# Minibinder substitutions against a DUF6998 domain

The binder covered a mostly helical surface of a DUF6998 domain-containing protein from Bacteroidota, where a strip of hydrophobic side chains and an adjoining loop were bordered by charged residues. All structures and binding outcomes here came from computational prediction, and none was measured experimentally.

Target sequence: MQDELKELFKITKRLKQAYSRSFPLDGRLVGDIGEALVKRDYAVELYPQNNKEYDAYEIGSNRKIQIKASMKYNFSFPFTHCPDYYIAVHINEDSTLEEIYNGKGEVILNYIQNKKRKGYKETYYTLTVGVLRELNKKVSNKDRIKHTIESNGSNSITG

Starting binder, 74 residues: SSEKLIRSLKRYLVQVRAGLADSQADLARVKRRLRRAGGKSPDLKRMIRALKATISDYHELIDVIKRMIRALQQ

Predicted starting complex, target first:
Amino acid sequence: MQDELKELFKITKRLKQAYSRSFPLDGRLVGDIGEALVKRDYAVELYPQNNKEYDAYEIGSNRKIQIKASMKYNFSFPFTHCPDYYIAVHINEDSTLEEIYNGKGEVILNYIQNKKRKGYKETYYTLTVGVLRELNKKVSNKDRIKHTIESNGSNSITG
Amino acid sequence: SSEKLIRSLKRYLVQVRAGLADSQADLARVKRRLRRAGGKSPDLKRMIRALKATISDYHELIDVIKRMIRALQQ
Repeated sequence: MQDELKELFKITKRLKQAYSRSFPLDGRLVGDIGEALVKRDYAVELYPQNNKEYDAYEIGSNRKIQIKASMKYNFSFPFTHCPDYYIAVHINEDSTLEEIYNGKGEVILNYIQNKKRKGYKETYYTLTVGVLRELNKKVSNKDRIKHTIESNGSNSITG
Repeated sequence: SSEKLIRSLKRYLVQVRAGLADSQADLARVKRRLRRAGGKSPDLKRMIRALKATISDYHELIDVIKRMIRALQQ
């Protein structure tokens, strides 16, 4: 799968830059690829497709997670409710993930609420990588969703 | 999970096939323009080369998507 994803990203990049027509990678497909890669790298299970509240839960703790994956440098945050936990990942062209945020959704919500201005009418919030990285520094280690390697040890160092 | 990704890939494949068809139609149109120009337009020749490369990319993409779907169905 990793080699096929690298090929797919390379070809779609060329097509996006095509002379006569731009053909972008489908945003929904990017999201579904992102969820599969998060399942690979984090100790989580994905909810069935008919679960509309959360994308995944952490194995063991059952903490509920909203996943956002992007090949760009911004992320959406839900407008209607605050997720218990939020994972934002950047998908690199080699199909590896860079963790941008891993922690409680309330940390992000508090930031957004402190930045609200008169006349704000967004249906969702768009957050840059820079903002999310700074907020990620504020997350307590106990509030981070475990990576797959951290959860596999019989004598967990993180536990 | 695999089913969700497989369904997304199949949906994307439909879009890719439509993009291929559009590029093939563009190529045919540009070839007609070149013939009407007596075969002597450097700009039209450059467009034809670019469209042929794009069409090749679409064929590669279809192949990759099909391989991914097969791998996920195992």

Binder helix 1 lay along the target's F23, L29, D32 and I33. Helix 2 followed the target's N-terminal stretch from M1 to Y19. Each variant was compared with the parent sequence, the best design up to that point.

## 1. Positions 5, 8 and 15

Three helix 1 substitutions, L to Y at position 5, S to K at 8 and Q to L at 15, were predicted to impair binding severely. Binder L5 had packed against the target's D32 and I33, while S8 and Q15 had hydrogen-bonded to target D32 and D26, respectively. The variant had no reliable placement, leaving the cause unresolved.

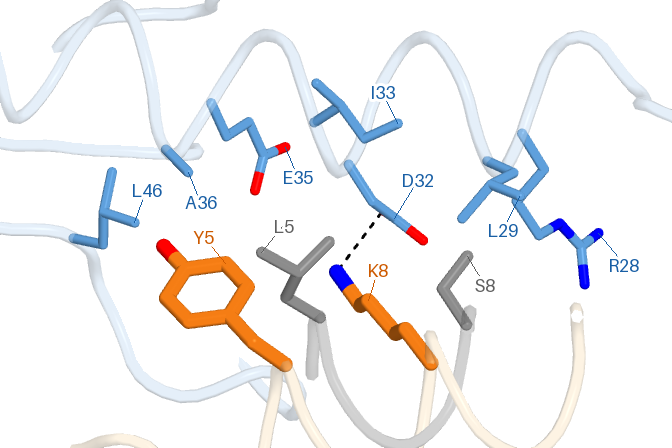
Binder substitutions L to Y at 5 and S to K at 8 near target L29, D32 and I33, with old side chains gray, new ones orange and target residues blue. Throughout, dashed lines are the polar contacts of just the one model drawn; a bond that most other predictions lack is treated as absent in the text.

## 2. Position 22

D to N at position 22, in helix 1, made no appreciable difference to the prediction. Both side chains rested against target R21, suggesting that this contact did not need a negative charge. The parent sequence was kept.

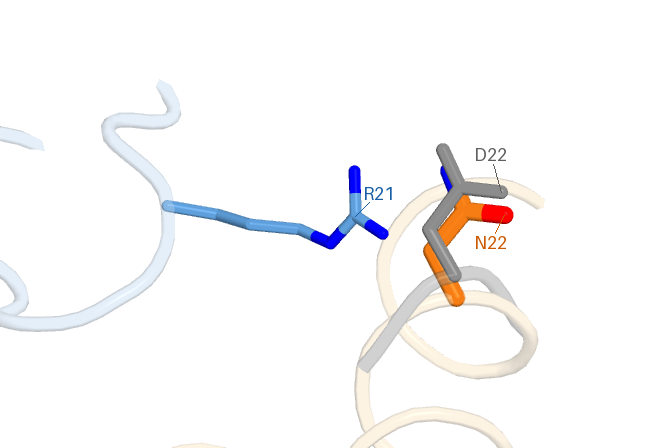
D to N at binder position 22, beside target R21.

## 3. Positions 5, 15, 19 and 26

This variant combined L to W at position 5, Q to I at 15, G to A at 19 and D to Y at 26, and scored far below the parent sequence. Within helix 1, it replaced the leucine against target I33 and removed the groups that bonded to target D26 and R21. Binder G19 had made no steady contact. The model could not dock the variant with confidence, so no single cause emerged.

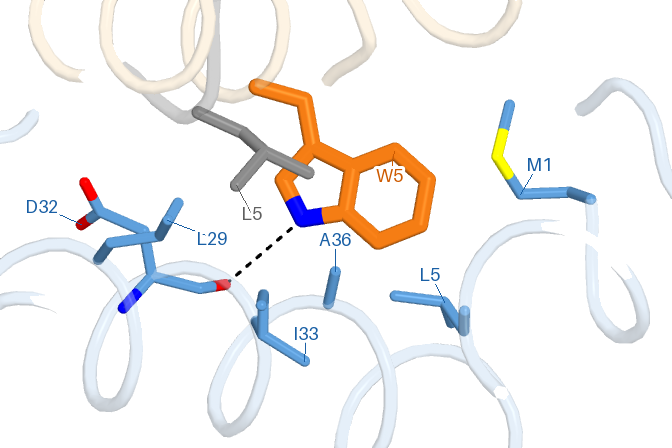
L to W at binder position 5, near target L29, D32, I33 and A36.

## 4. Positions 5, 58, 60 and 61

With L to V at position 5, Y to R at 58, E to S at 60 and L to E at 61, the binder was predicted to bind much more weakly. On helix 2, Y58 had covered target L15 and F23, E60 had paired with target R14, and L61 had sat against target L8, I11 and T12. Placing charges on this hydrophobic strip was plausibly costly, although the binding geometry was too uncertain to confirm it.

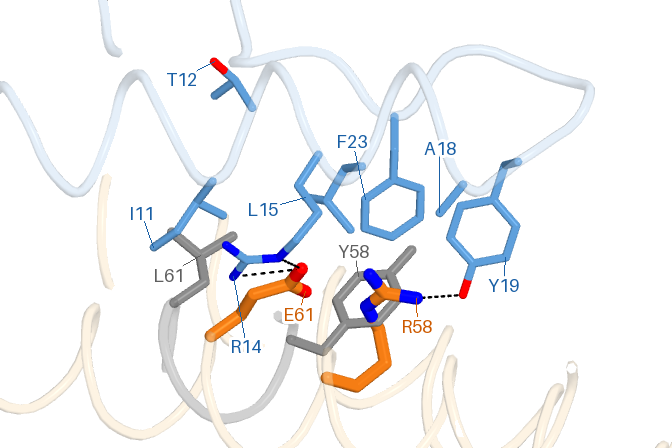
L to E at binder position 61 and Y to R at 58, near target I11, T12, L15 and F23.

## 5. Position 15

Q to H at position 15 came out level with the parent sequence in the prediction and was not adopted. The helix 1 glutamine had touched target F23 and hydrogen-bonded to target D26, whereas histidine held no steady contact. Binder D22 and M47 also lost their packing. These interactions therefore seemed dispensable.

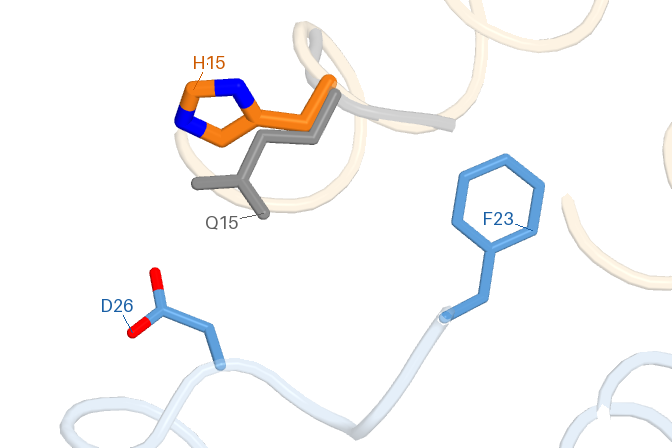
Q to H at binder position 15, with target F23 and D26.

## 6. Positions 8, 9 and 26

Substituting S to K at position 8, L to K at 9 and D to L at 26 put the variant far behind in the prediction. These helix 1 residues had supplied a hydrogen bond to target D32, packing on target L29 and a salt bridge to target R21, respectively. Lysine may have been a poor partner for the nonpolar L29, but no dependable complex was available to check this.

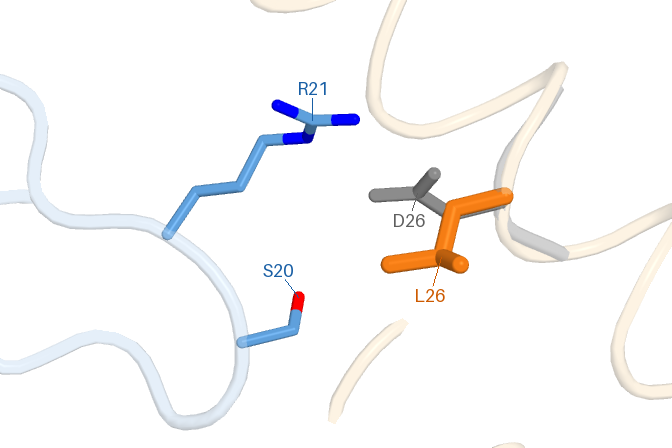
D to L at binder position 26, overlaid on the earlier design's pose near target S20 and R21.

## 7. Positions 7, 57, 60 and 68

Predicted binding weakened greatly with R to H at position 7, D to Y at 57, E to F at 60 and M to W at 68. Binder R7 had hydrogen-bonded to target Q49. On helix 2, aromatic rings replaced both acids paired with target R14 and the flexible methionine against target M1, E4 and L5. Lost charge pairing or crowding could have contributed, but the variant's position remained uncertain.

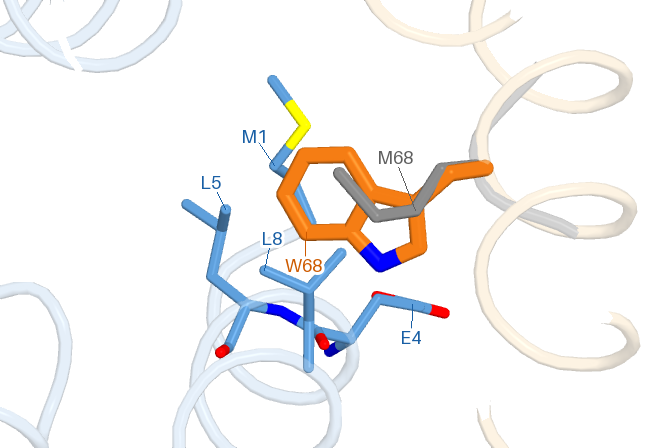
M to W at binder position 68, overlaid on the earlier design's pose beside target M1, E4, L5 and L8.

## 8. Positions 4, 22 and 51

K to E at position 4, D to F at 22 and L to A at 51 together scored below the parent sequence. Near the start of helix 1, the lysine's salt bridge to target E35 gave way to two neighboring negative charges, a likely penalty. Binder F22 only grazed target R21, and A51 lost a faint contact with target S20. Binder Y12 also lost its packing on target F23 and D26.

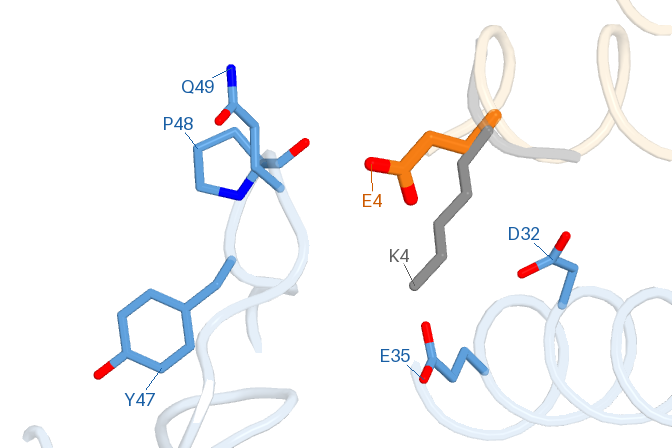
K to E at binder position 4, near target D32 and E35.

## 9. Positions 1, 11 and 12

The variant carrying S to W at position 1, R to A at 11 and Y to W at 12 was predicted to bind more weakly. Yet the binder's N-terminal W1 gained packing on target A36, K39 and L46, and A11 removed a positive charge near target R28. In helix 1, W12 reached target L8 and T12 but left D26. Binder L72 lost target M1. These contacts did not clearly explain the decline.

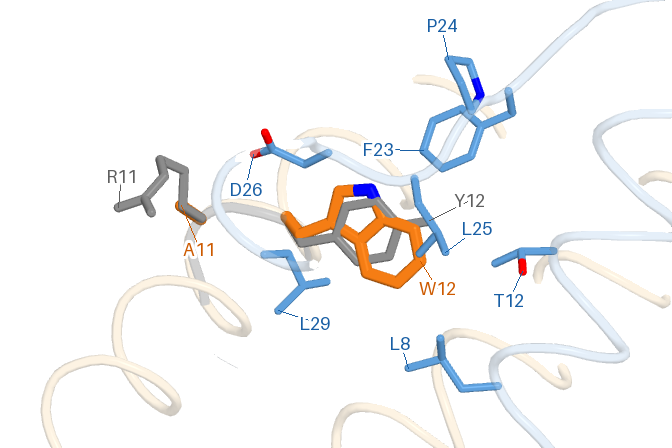
Y to W at binder position 12 and R to A at 11, near target F23, L25, D26 and L29.

## 10. Position 12

Y to F at position 12 was predicted to improve binding, and this variant became the parent sequence. The helix 1 ring stayed against target F23, L25 and L29 and exchanged contact with target D26 for T12. Removing the hydroxyl probably suited this largely nonpolar pocket, since burying a polar group without a good partner is costly. The gain came despite lost packing at binder D22 and M47.

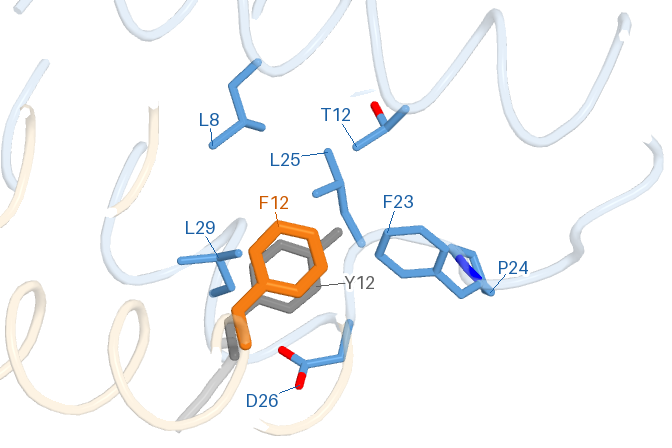
Y to F at binder position 12, among target T12, F23, L25, D26 and L29.

## 11. Positions 47, 60 and 71

On helix 2, M to Q at position 47, E to L at 60 and A to I at 71 came out ahead in the prediction and were all carried forward. The larger I71 reached target M1 and E4, which alanine had not. L60 gave up the salt bridge to target R14 and just brushed I11, while position 47 had no steady contact before or after.

Binder D57 and M68 also gained packing on target I11 and L8, respectively. Fuller coverage of the target helix may have helped, though no substitution was isolated.

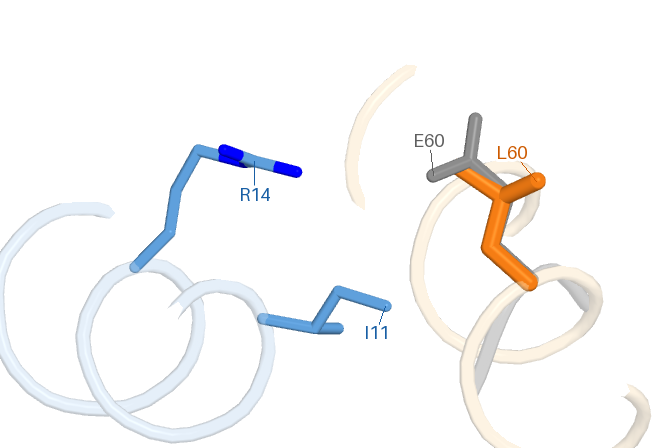
E to L at binder position 60, beside target I11 and R14.

## 12. Positions 19, 26, 41 and 54

G to A at position 19, D to E at 26, S to D at 41 and T to D at 54 were together predicted to tighten binding, giving a new parent sequence. On helix 1, A19 added a methyl group against target F23. On helix 2, D54 kept threonine's contact with target Y19, reached A18 and hydrogen-bonded to the Y19 backbone. Binder E26 lost the salt bridge to target R21, and loop position 41 stayed off the interface.

Binder K4 also gained a hydrogen bond to target N50. A closer fit around the target loop was a plausible explanation, but the credit belonged to the set.

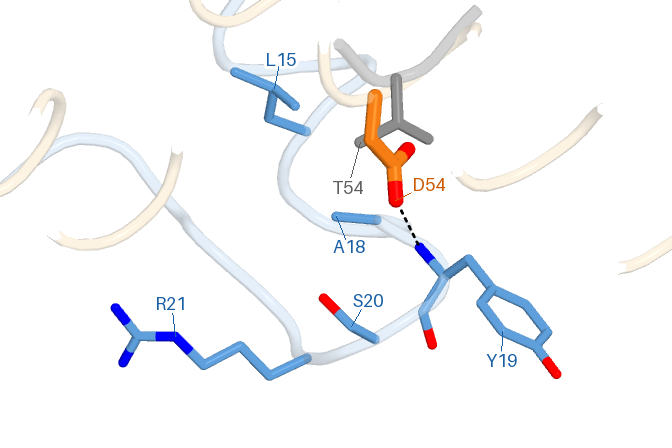
T to D at binder position 54, near target L15, A18 and Y19.

## 13. Positions 7, 8 and 68

R to W at position 7, S to Y at 8 and M to K at 68 scored far below the parent sequence. Binder R7 had only skimmed target P48, but S8 had fitted against target L29 and D32, and M68 against target M1, E4, L5 and L8. No trustworthy arrangement emerged; bulk at 8 and charge at 68 were both possible causes.

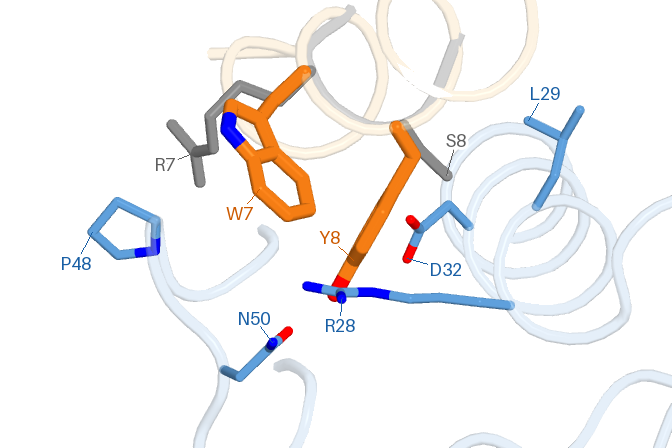
S to Y at binder position 8 and R to W at 7, overlaid on the earlier design's pose near target L29, D32 and P48.

## 14. Positions 19, 51 and 71

The combination of A to S at position 19, L to T at 51 and I to F at 71 fell behind in the prediction. Binder S19 scarcely met target F23, T51 lost leucine's packing on target Y19, and F71 kept target M1 but lost E4. Thinner nonpolar cover on the target's aromatic rings may have outweighed new packing elsewhere along helix 2.

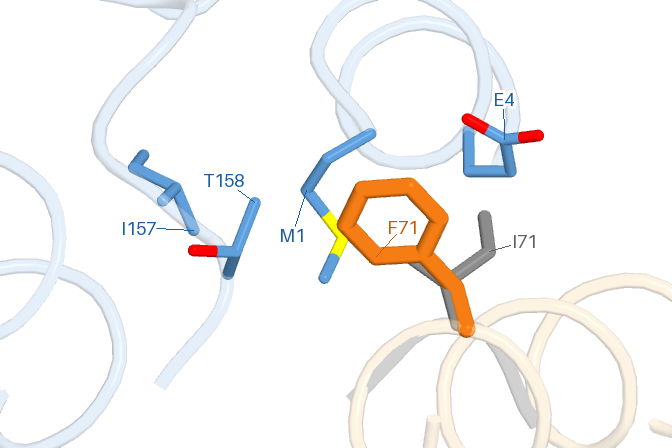
I to F at binder position 71, near target M1 and E4.

## 15. Position 57

D to T at position 57 was predicted to impair binding. This helix 2 residue kept its contact with target L15, but lost I11 and traded the salt bridge with target R14 for a hydrogen bond. Although some polar contacts formed elsewhere, the result suggested that R14 was better matched by a negative charge than by a neutral hydroxyl.

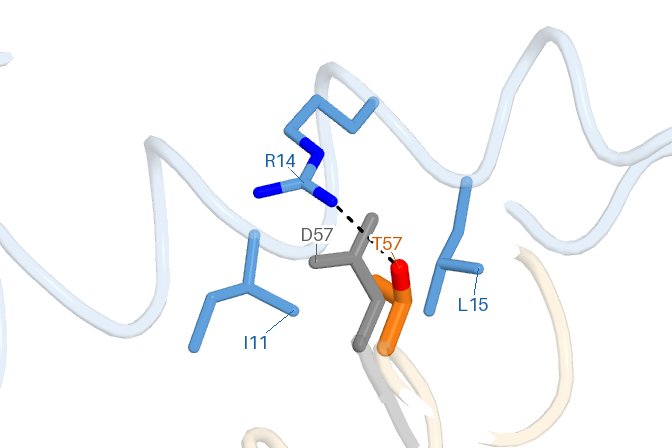
D to T at binder position 57, with target I11, R14 and L15.

## 16. Positions 8, 67 and 68

S to N at position 8, R to M at 67 and M to E at 68 came out far behind in the prediction. The variant enlarged the serine facing target D32, removed helix 2's salt bridge to target E7 and put an acid where methionine had lain beside target E4 and L5. Repulsion was conceivable, but the model settled on no convincing complex.

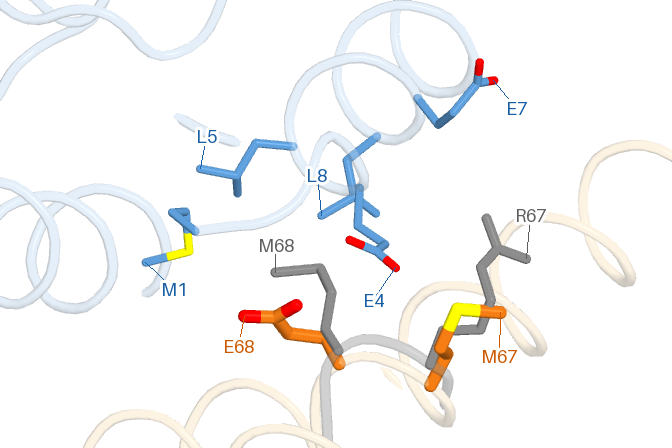
M to E at binder position 68 and R to M at 67, near target E4, L5, E7 and L8.

## 17. Positions 7, 8 and 54

With R to L at position 7, S to F at 8 and D to N at 54, the variant was predicted to bind far more weakly. Binder L7 made no steady contact. F8 lost the hydrogen bond to target D32 and lay against D26, R28 and L29, while binder L5 and L9 lost target I33 and L29, respectively, suggesting that the ring displaced helix 1. N54 still touched target Y19 but lacked the backbone hydrogen bond.

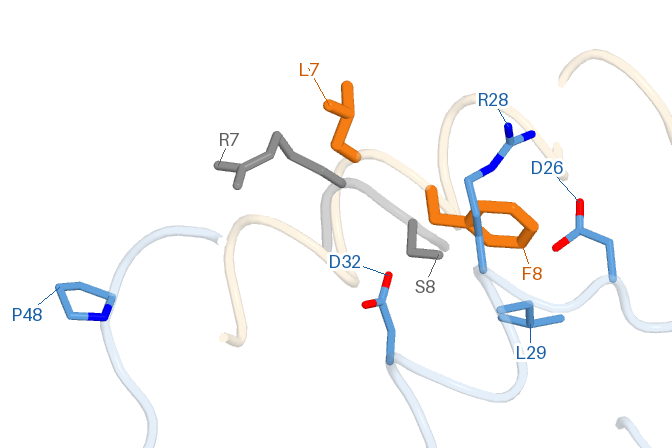
S to F at binder position 8 and R to L at 7, near target D26, R28, L29 and D32.

## Resulting design

The best design was variant 12, which also carried the substitutions from variants 10 and 11. It scored far above the starting binder, with a confidently predicted interface.

Final sequence: SSEKLIRSLKRFLVQVRAALADSQAELARVKRRLRRAGGKDPDLKRQIRALKADISDYHLLIDVIKRMIRILQQ

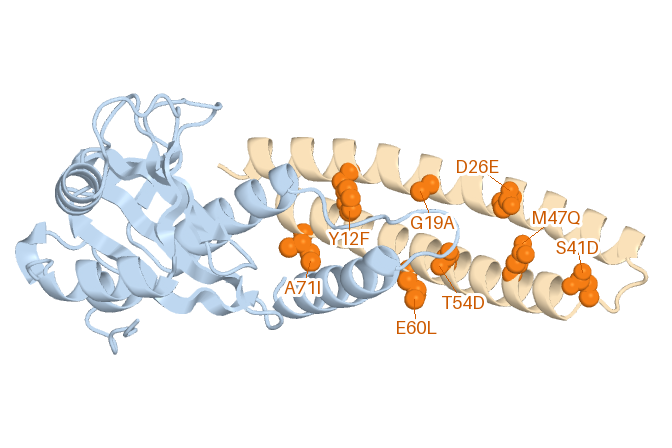
The final complex, with the target pale blue, the binder pale orange and side chains that differ from the start as orange spheres.

## What the predictions favored

The predictions favored a hydrophobic center edged with matched polar groups. The clearest evidence, from single substitutions, supported phenylalanine over tyrosine at binder position 12, against target F23, L25 and L29, and aspartate over threonine at 57, opposite target R14.

Other preferences rested on combined substitutions. On helix 1, they were a positive charge at 4 for target E35, leucines at 5 and 9 for target I33 and L29, a small hydrogen-bonding serine at 8 for target D32, and alanine at 19 for target F23. On helix 2, they were L51 and D54 against target Y19, R67 opposite target E7, and nonpolar packing from Y58, L61, M68 and I71.

The changes to avoid were larger residues at 8, an acid at 4 and charges at 9, 58, 61 or 68, all of which appeared only in variants with weaker predicted binding. Positions 15 and 22 tolerated polar replacements, and the salt bridges from 26 and 60 could be given up while predicted binding improved.